User: Which surface of this ArsR family transcriptional regulator does the minibinder cover?
Target: MVATTHSLTDETNSVNREAVIQLLKAMANEHRLSILCSLRDGEVAVSELSRTLPLSQSALSQHLAWLRGQKLVTTRRQAQCIYYRLCDDKVSRIIQLLNQLYCEPEHGDASA
Starting binder: SESFADFLEAFVEALEEEGSFEDFFEAFKERGKDFFIRFFNLDGEAAEELLDDFFEALKEFIQ

A model of the two together, with the target as the first chain:
Amino acid sequence: MVATTHSLTDETNSVNREAVIQLLKAMANEHRLSILCSLRDGEVAVSELSRTLPLSQSALSQHLAWLRGQKLVTTRRQAQCIYYRLCDDKVSRIIQLLNQLYCEPEHGDASA
Amino acid sequence: SESFADFLEAFVEALEEEGSFEDFFEAFKERGKDFFIRFFNLDGEAAEELLDDFFEALKEFIQ
């Protein structure tokens, strides 16, 4: 009874730390960060990611596969289309918070 | 100067070395503050506040 709770707590702490590590590793790669930023407002079709990001199709595929393997993104299939989304809204919150850190100083036309 | 990617790689390395999330945040706080001061041209109080917001968002992500 009580022992089960302690096991889950220990497992949760290890999983939680690893999840943060994987998110930070993704954000340290400029291409993967660009993908995550593209998903911050909701799901995006693979065809749209391919059209709007400055990545070859093979590079995009490799980065998406990596992000799926780290469980940072999930997919949904509808007919012939595959849509990507962030694994939960908390990742979106982190990306939006960091958008100011990464994007605005270099693109601050309106705010400067 | 240090890029955001370089900062995050150091962040990950430090996080992998620490035994708990809270110990990591305590140990890395000063370096994170220094980076935010330089990268965003903030004063120390503003940089510390932004860093605290970042750490809280990471904690919420893993809950």
């Amino acid at each position: 009874m009580v022992a089960t709770t302690h096991s889950l707590t220990d497992e949760t702490n290890s999983v939680n730390r690893e999840a943060v590590i994987q998110l930070l590793k993704a954000m340290a790669n400029e291409h993967r960060l660009s993908i995550l930023c593209s998903l911050r407002d909701g799901e995006v079709a693979v065809s749209e990611l391919s059209r709007t990001l400055p990545l070859s199709q093979s590079a995009l595929s490799q980065h998406l596969a990596w992000l799926r393997g780290q469980k940072l993104v999930t997919t949904r299939r509808q007919a012939q289309c595959i849509y990507y989304r962030l694994c939960d809204d908390k990742v979106s919150r982190i990306i939006q918070l960091l958008n100011q850190l990464y994007c605005e100083p270099e693109h601050g036309d309106a705010s400067a | 100067s240090e890029s955001f990617a370089d900062f995050l790689e150091a962040f990950v390395e430090a996080l992998e070395e620490e035994g708990s999330f809270e110990d990591f945040f305590e140990a890395f706080k000063e370096r994170g503050k220094d980076f935010f001061i330089r990268f965003f041209n903030l004063d120390g109080e503003a940089a510390e506040e932004l860093l605290d917001d970042f750490f809280e968002a990471l904690k919420e992500f893993i809950q």

Expert: A mostly helical one, spanning roughly Asn16 to Leu33 and Lys90 to Pro105 of the target. All structures and binding outcomes here are computed, with no experiment behind them.

User: The starting binder is the baseline, and it has no reliable pose to show contacts. How would E9P/F21I, in its first and second helices, change engagement?

Expert: Predicted engagement stays about the same. The mutant also lacks a dependable pose, so the baseline stands.

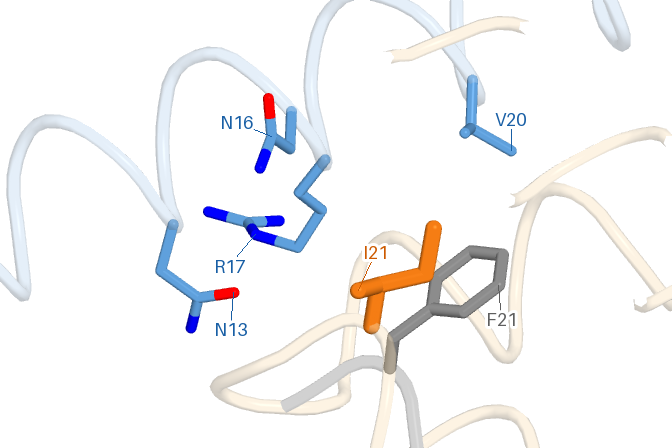
F21I near target Asn16, Arg17 and Val20, with the old side chain gray, the new one orange and target residues blue. These views use one predicted model apiece and draw its polar contacts as dashes; the description keeps to bonds found in a majority of the models.

User: Will the target be bound less tightly after F11L/E18L, both in the first helix?

Expert: No, far more tightly, the prediction says. Leu11 grazes target Leu24, and Leu18 has a backbone hydrogen bond with target Arg17. These modest contacts hardly explain the gain, and neither substitution is isolated. This becomes the baseline.

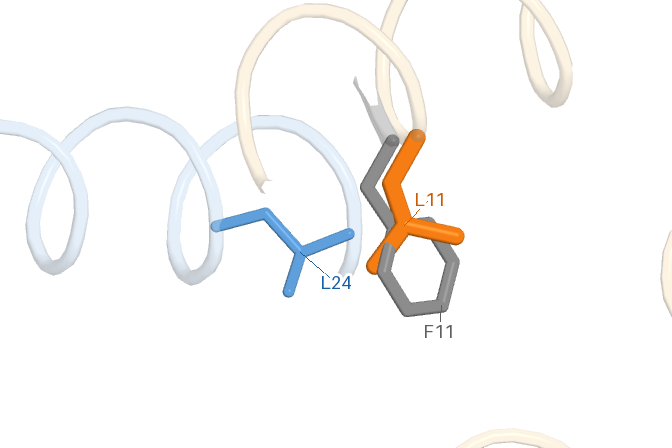
F11L beside target Leu24.

User: In the third helix, Ile62 touches target Asn13, Arg17 and Val20 and has a backbone hydrogen bond with Asn16. Is I62A an upgrade?

Expert: Yes, a predicted upgrade, and it carries forward. Ala62 keeps that bond and rests against Asn16. Binder Phe21 and Leu58 now reach target Val20, and Phe61 reaches target Cys87, so the smaller side chain may let its neighbours settle closer.

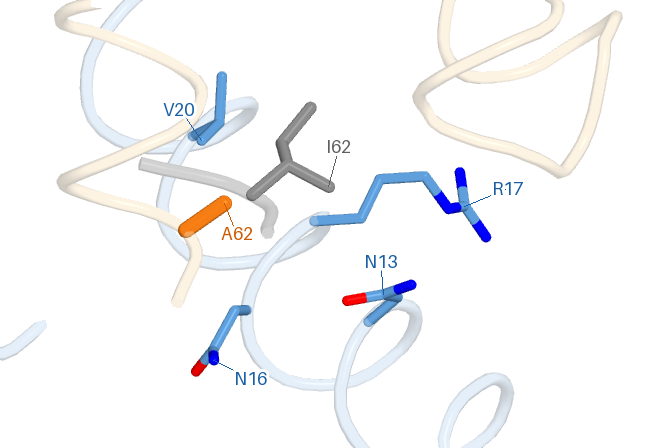
I62A with target Asn13, Asn16, Arg17 and Val20.

User: Binder Leu58 lies against target Val20, Leu24 and Ile94. What is the expected effect of L58V?

Expert: It is expected to diminish binding. Valine loses Leu24, probably being too short to span this hydrophobic patch. The salt bridge from binder Glu60 to target Arg93 also goes.

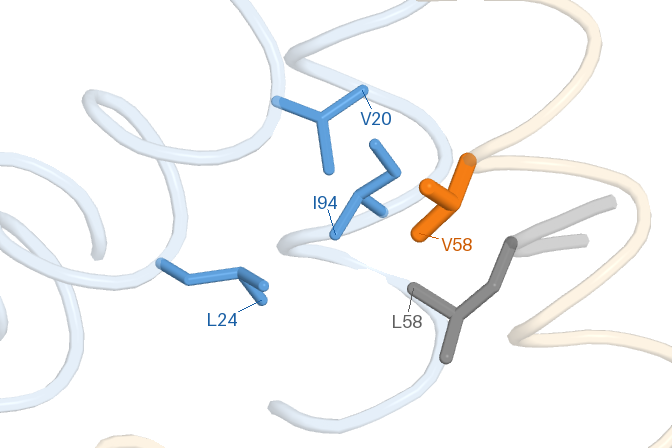
L58V with target Val20, Leu24 and Ile94.

User: Binder Leu8 touches target Met27 and Ala28, while Phe61 nestles among target residues including Val20, Leu23, Cys87, Val91 and Ile94. How would L8N/F61Y change engagement?

Expert: It greatly weakens modelled engagement. Asn8 adds a hydrogen bond to the Met27 backbone, and Tyr61 keeps most contacts but loses Cys87. Both put polar groups in greasy surroundings, where shedding water is costly, so either could be responsible.

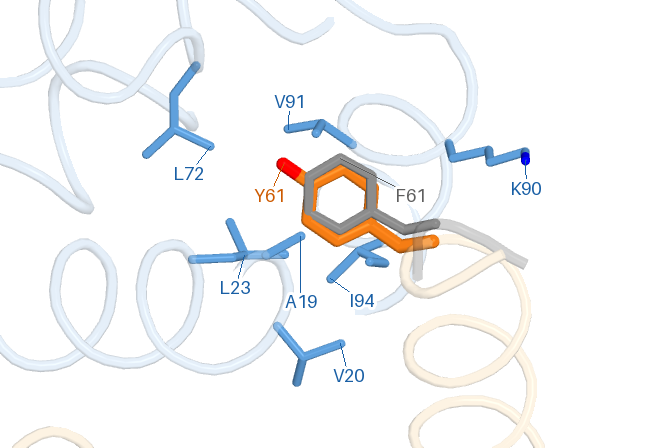
F61Y with target Val20, Leu23, Val91 and Ile94.

User: Binder Leu18 now has no lasting contact, and Ala57 meets target Arg93 and Ile94. Will binding be less tight after L18S/A57L?

Expert: Yes, less tight in the model. Ser18 has a backbone hydrogen bond with target Arg17, and Leu57 extends to target Leu97. Binder Phe54 trades Ile94 for Leu97, hinting that the added bulk shifts the helix, though the serine may also matter.

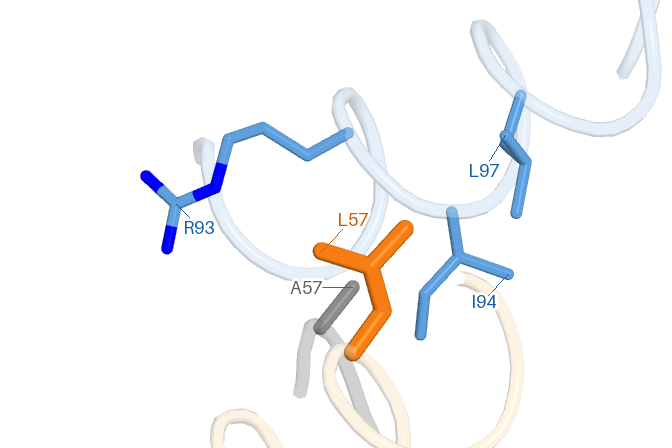
A57L with target Arg93, Ile94 and Leu97.

User: Binder Leu50 touches target Leu101, and Phe61 still occupies its broad patch. Is L50Q/F61L an upgrade?

Expert: Yes, a computed upgrade, and the new baseline. Gln50 keeps Leu101, while Leu61 covers a narrower patch of target Val20, Lys90, Val91 and Ile94. Binder Phe36 gains Leu101, and Glu60 gains a backbone hydrogen bond with Lys90. The helix may sit better with leucine, but the credit cannot be divided.

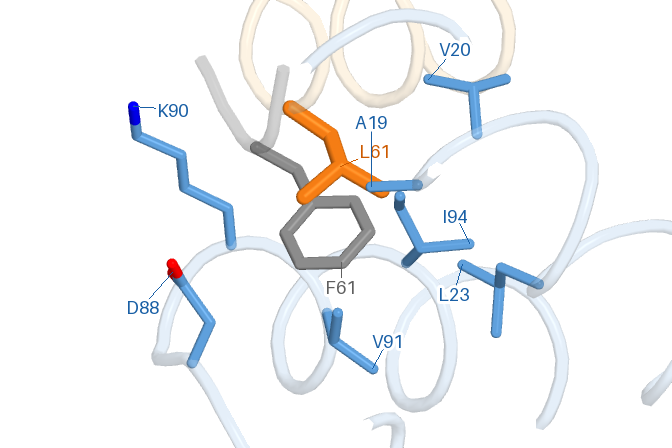
F61L with target Val20, Lys90, Val91 and Ile94.

User: Binder Ala5 rests on target Ala28, and Leu8 on Met27 and Ala28. What should A5Q/L8F do to binding?

Expert: The expectation is diminished binding. Both positions keep their partners, and Phe8 adds target Leu24. Larger side chains may crowd this close approach between helices.

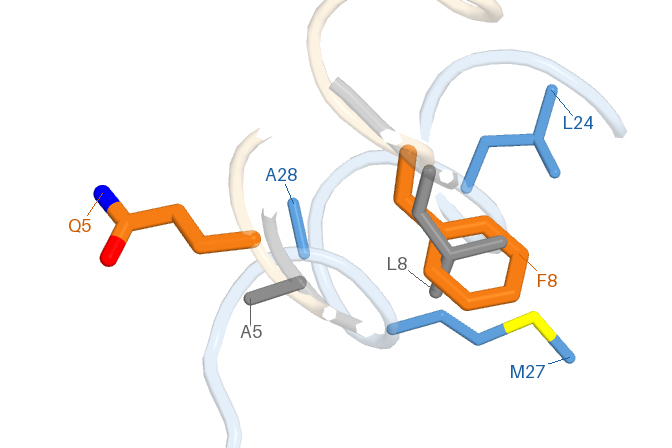
A5Q/L8F with target Leu24, Met27 and Ala28.

User: Binder Phe24, in the second helix, has no persistent target contact. How would L8F/F24M change engagement?

Expert: Predicted engagement weakens. Met24 also stays off the target, and Phe8 again reaches target Leu24. Binder Phe4 loses target Leu98 and Ala5 loses Ala28, suggesting a displaced first helix.

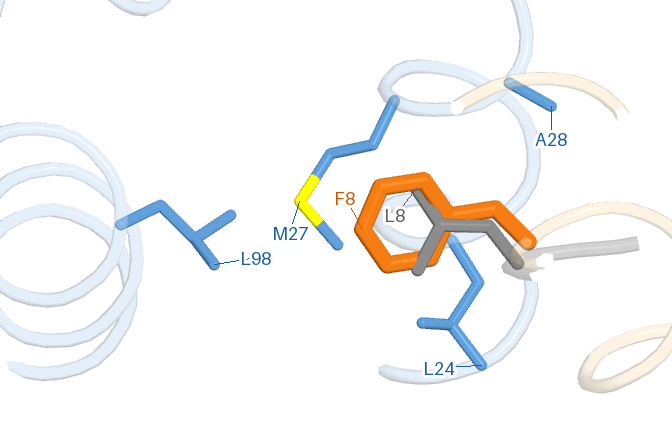
L8F with target Leu24, Met27, Ala28 and Leu98.

User: Binder Phe40, in the second helix, leans on target Leu101 and Tyr102. Will the target be held less tightly after L8F/F40K?

Expert: Yes, far less tightly, as modelled. Phe8 adds target Leu24 and Leu98, while binder Phe4 loses Leu98. Lys40 keeps the same partners, but a flexible, charged chain is probably a poor replacement for an aromatic ring there.

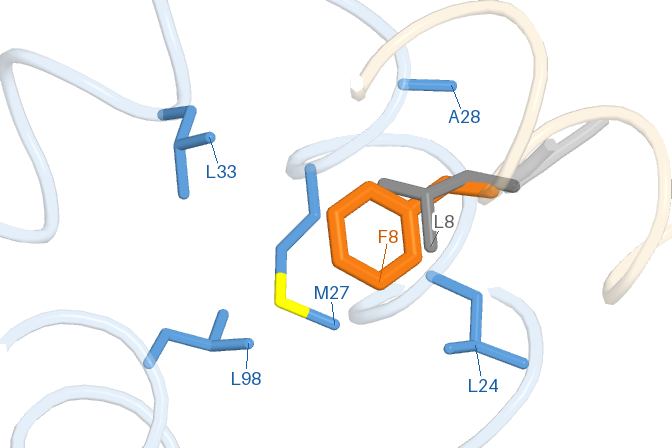
L8F amid target Leu24, Met27, Ala28, Leu33 and Leu98.

User: Binder Glu9 only brushes target Ala28. Is E9R an upgrade?

Expert: No, a predicted downgrade. Arg9 hydrogen-bonds to the Ala28 backbone, while distant binder Gln63 loses its bond with target Asn16. The charge reversal may be unfavourable, but the contacts give no clear reason.

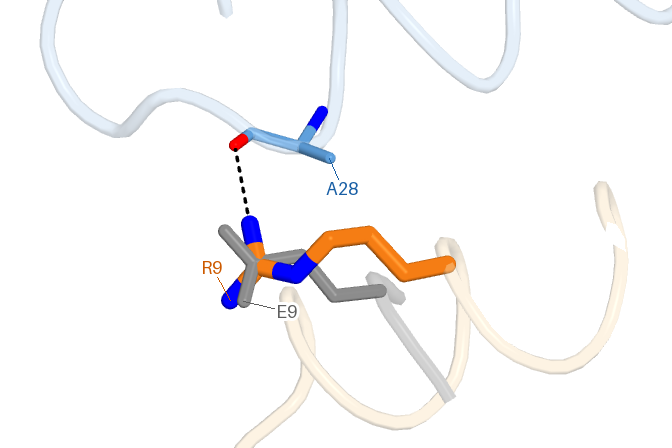
E9R beside target Ala28.

User: With binder Ala5 on target Ala28, and Phe40 on Leu101 and Tyr102, what is the expected effect of A5Q/F40K?

Expert: Binding is expected to fall sharply. Gln5 stays on Ala28, while Lys40 leaves Tyr102 and hydrogen-bonds to the backbone of target Gln100. Both F40K mutants fare much worse, which implicates the lost ring without isolating it.

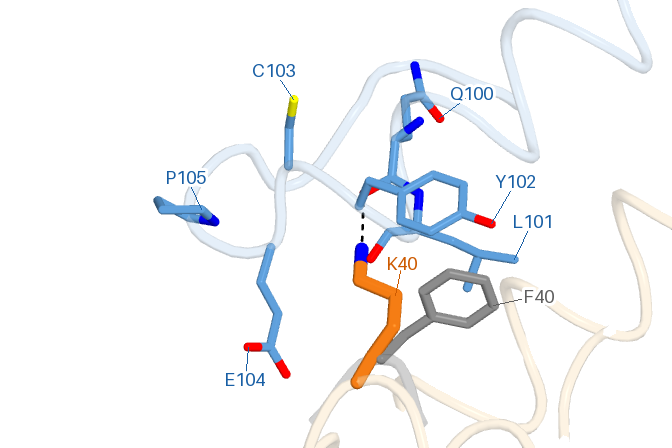
F40K with target Gln100, Leu101 and Tyr102.

User: Binder Leu15 sits against target Val20 and Ile21, and Glu9 skims Ala28. How would E9P/L15M change engagement?

Expert: Computed engagement is much weaker. Pro9 meets Ala28 and Met15 adds target Arg17, but binder Ala5 loses Ala28 and Asp53 loses target Leu97. Proline lacks the amide hydrogen that helices rely on and may distort this one, although methionine could contribute.

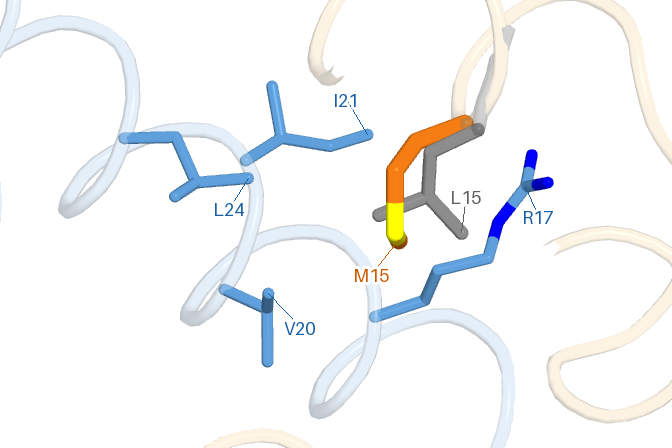
L15M with target Arg17, Val20, Ile21 and Leu24.

User: Binder Ala57 touches target Arg93 and Ile94, and Leu61 touches Val20, Lys90, Val91 and Ile94. Will binding be looser after A57I/L61F?

Expert: Yes, far looser in the prediction. Ile57 keeps its partners, but Phe61 trades Val91 and Ile94 for target Ala19 and Leu23. Binder Asp53, Phe54 and Glu60 also lose contacts. An earlier baseline accommodates Phe61, so the combined bulk may be what unseats the helix.

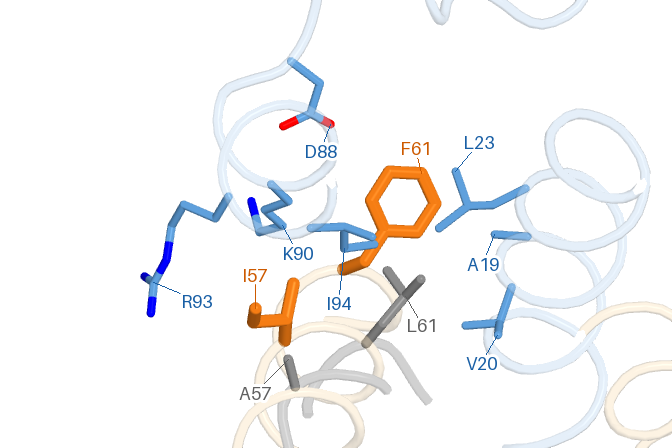
A57I/L61F with target Ala19, Val20, Leu23, Arg93 and Ile94.

User: Binder Phe40 covers target Leu101 and Tyr102, and Leu58 covers Val20 and Leu24. Is F40L/L58A an upgrade?

Expert: No, a large predicted downgrade, leaving no trustworthy pose. Shrinking both hydrophobic side chains plausibly removes too much anchoring.

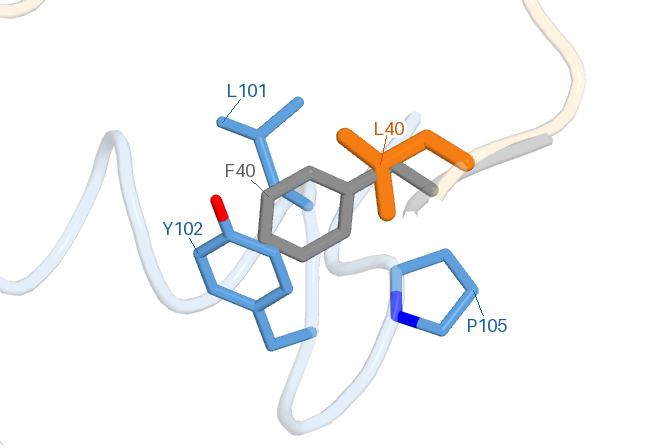
F40L with target Leu101, Tyr102 and Pro105.

User: Binder Leu8 contacts target Met27 and Ala28. What is the expected effect of L8F alone?

Expert: Expected binding diminishes. Phe8 adds target Leu24 and Leu98, yet the ring apparently fits less well than leucine. This substitution could therefore explain the decline with A5Q or F24M, but not the whole drop with F40K.

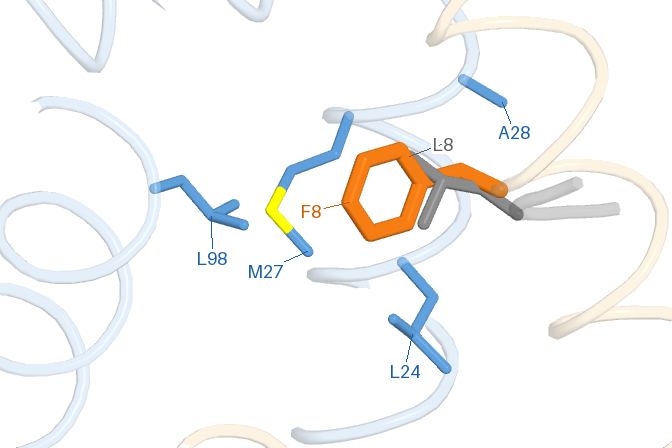
L8F alone with target Leu24, Met27, Ala28 and Leu98.

User: Which design is best overall?

Expert: F11L/E18L/L50Q/F61L/I62A, with a confidently modelled interface and far better predicted binding than the start: SESFADFLEALVEALEELGSFEDFFEAFKERGKDFFIRFFNLDGEAAEEQLDDFFEALKELAQ

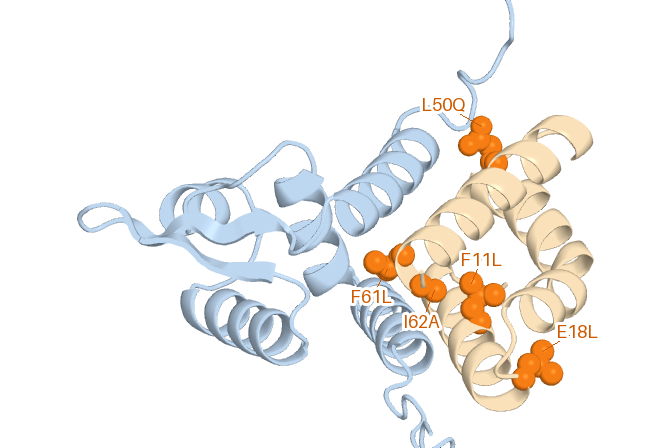
The final complex, with the target pale blue, the binder pale orange and side chains changed from the start as orange spheres.

User: What does this target want from a binder?

Expert: The predictions favour closely fitted hydrophobic side chains. Binder Leu8, Leu11, Val12 and Leu15 line the target helix from Val20 to Ala28, with Glu16 pairing with target Lys25. Binder Leu58 and Leu61 converge on target Val20, while Phe4 and Phe54 meet target Leu98. Aromatic binder residues Phe36, Phe39 and Phe40 cover target Leu101 and Tyr102.

Single substitutions support leucine at binder positions 8 and 58, alanine at 62 and glutamate over arginine at 9. Paired ones suggest, less firmly, alanine at 57, leucine at 61 and phenylalanine at 40. The models argue against shortening Leu58, enlarging Leu8 or Ala57, putting polar groups on hydrophobic patches and placing proline mid-helix. Extra contacts alone do not mean better predicted binding.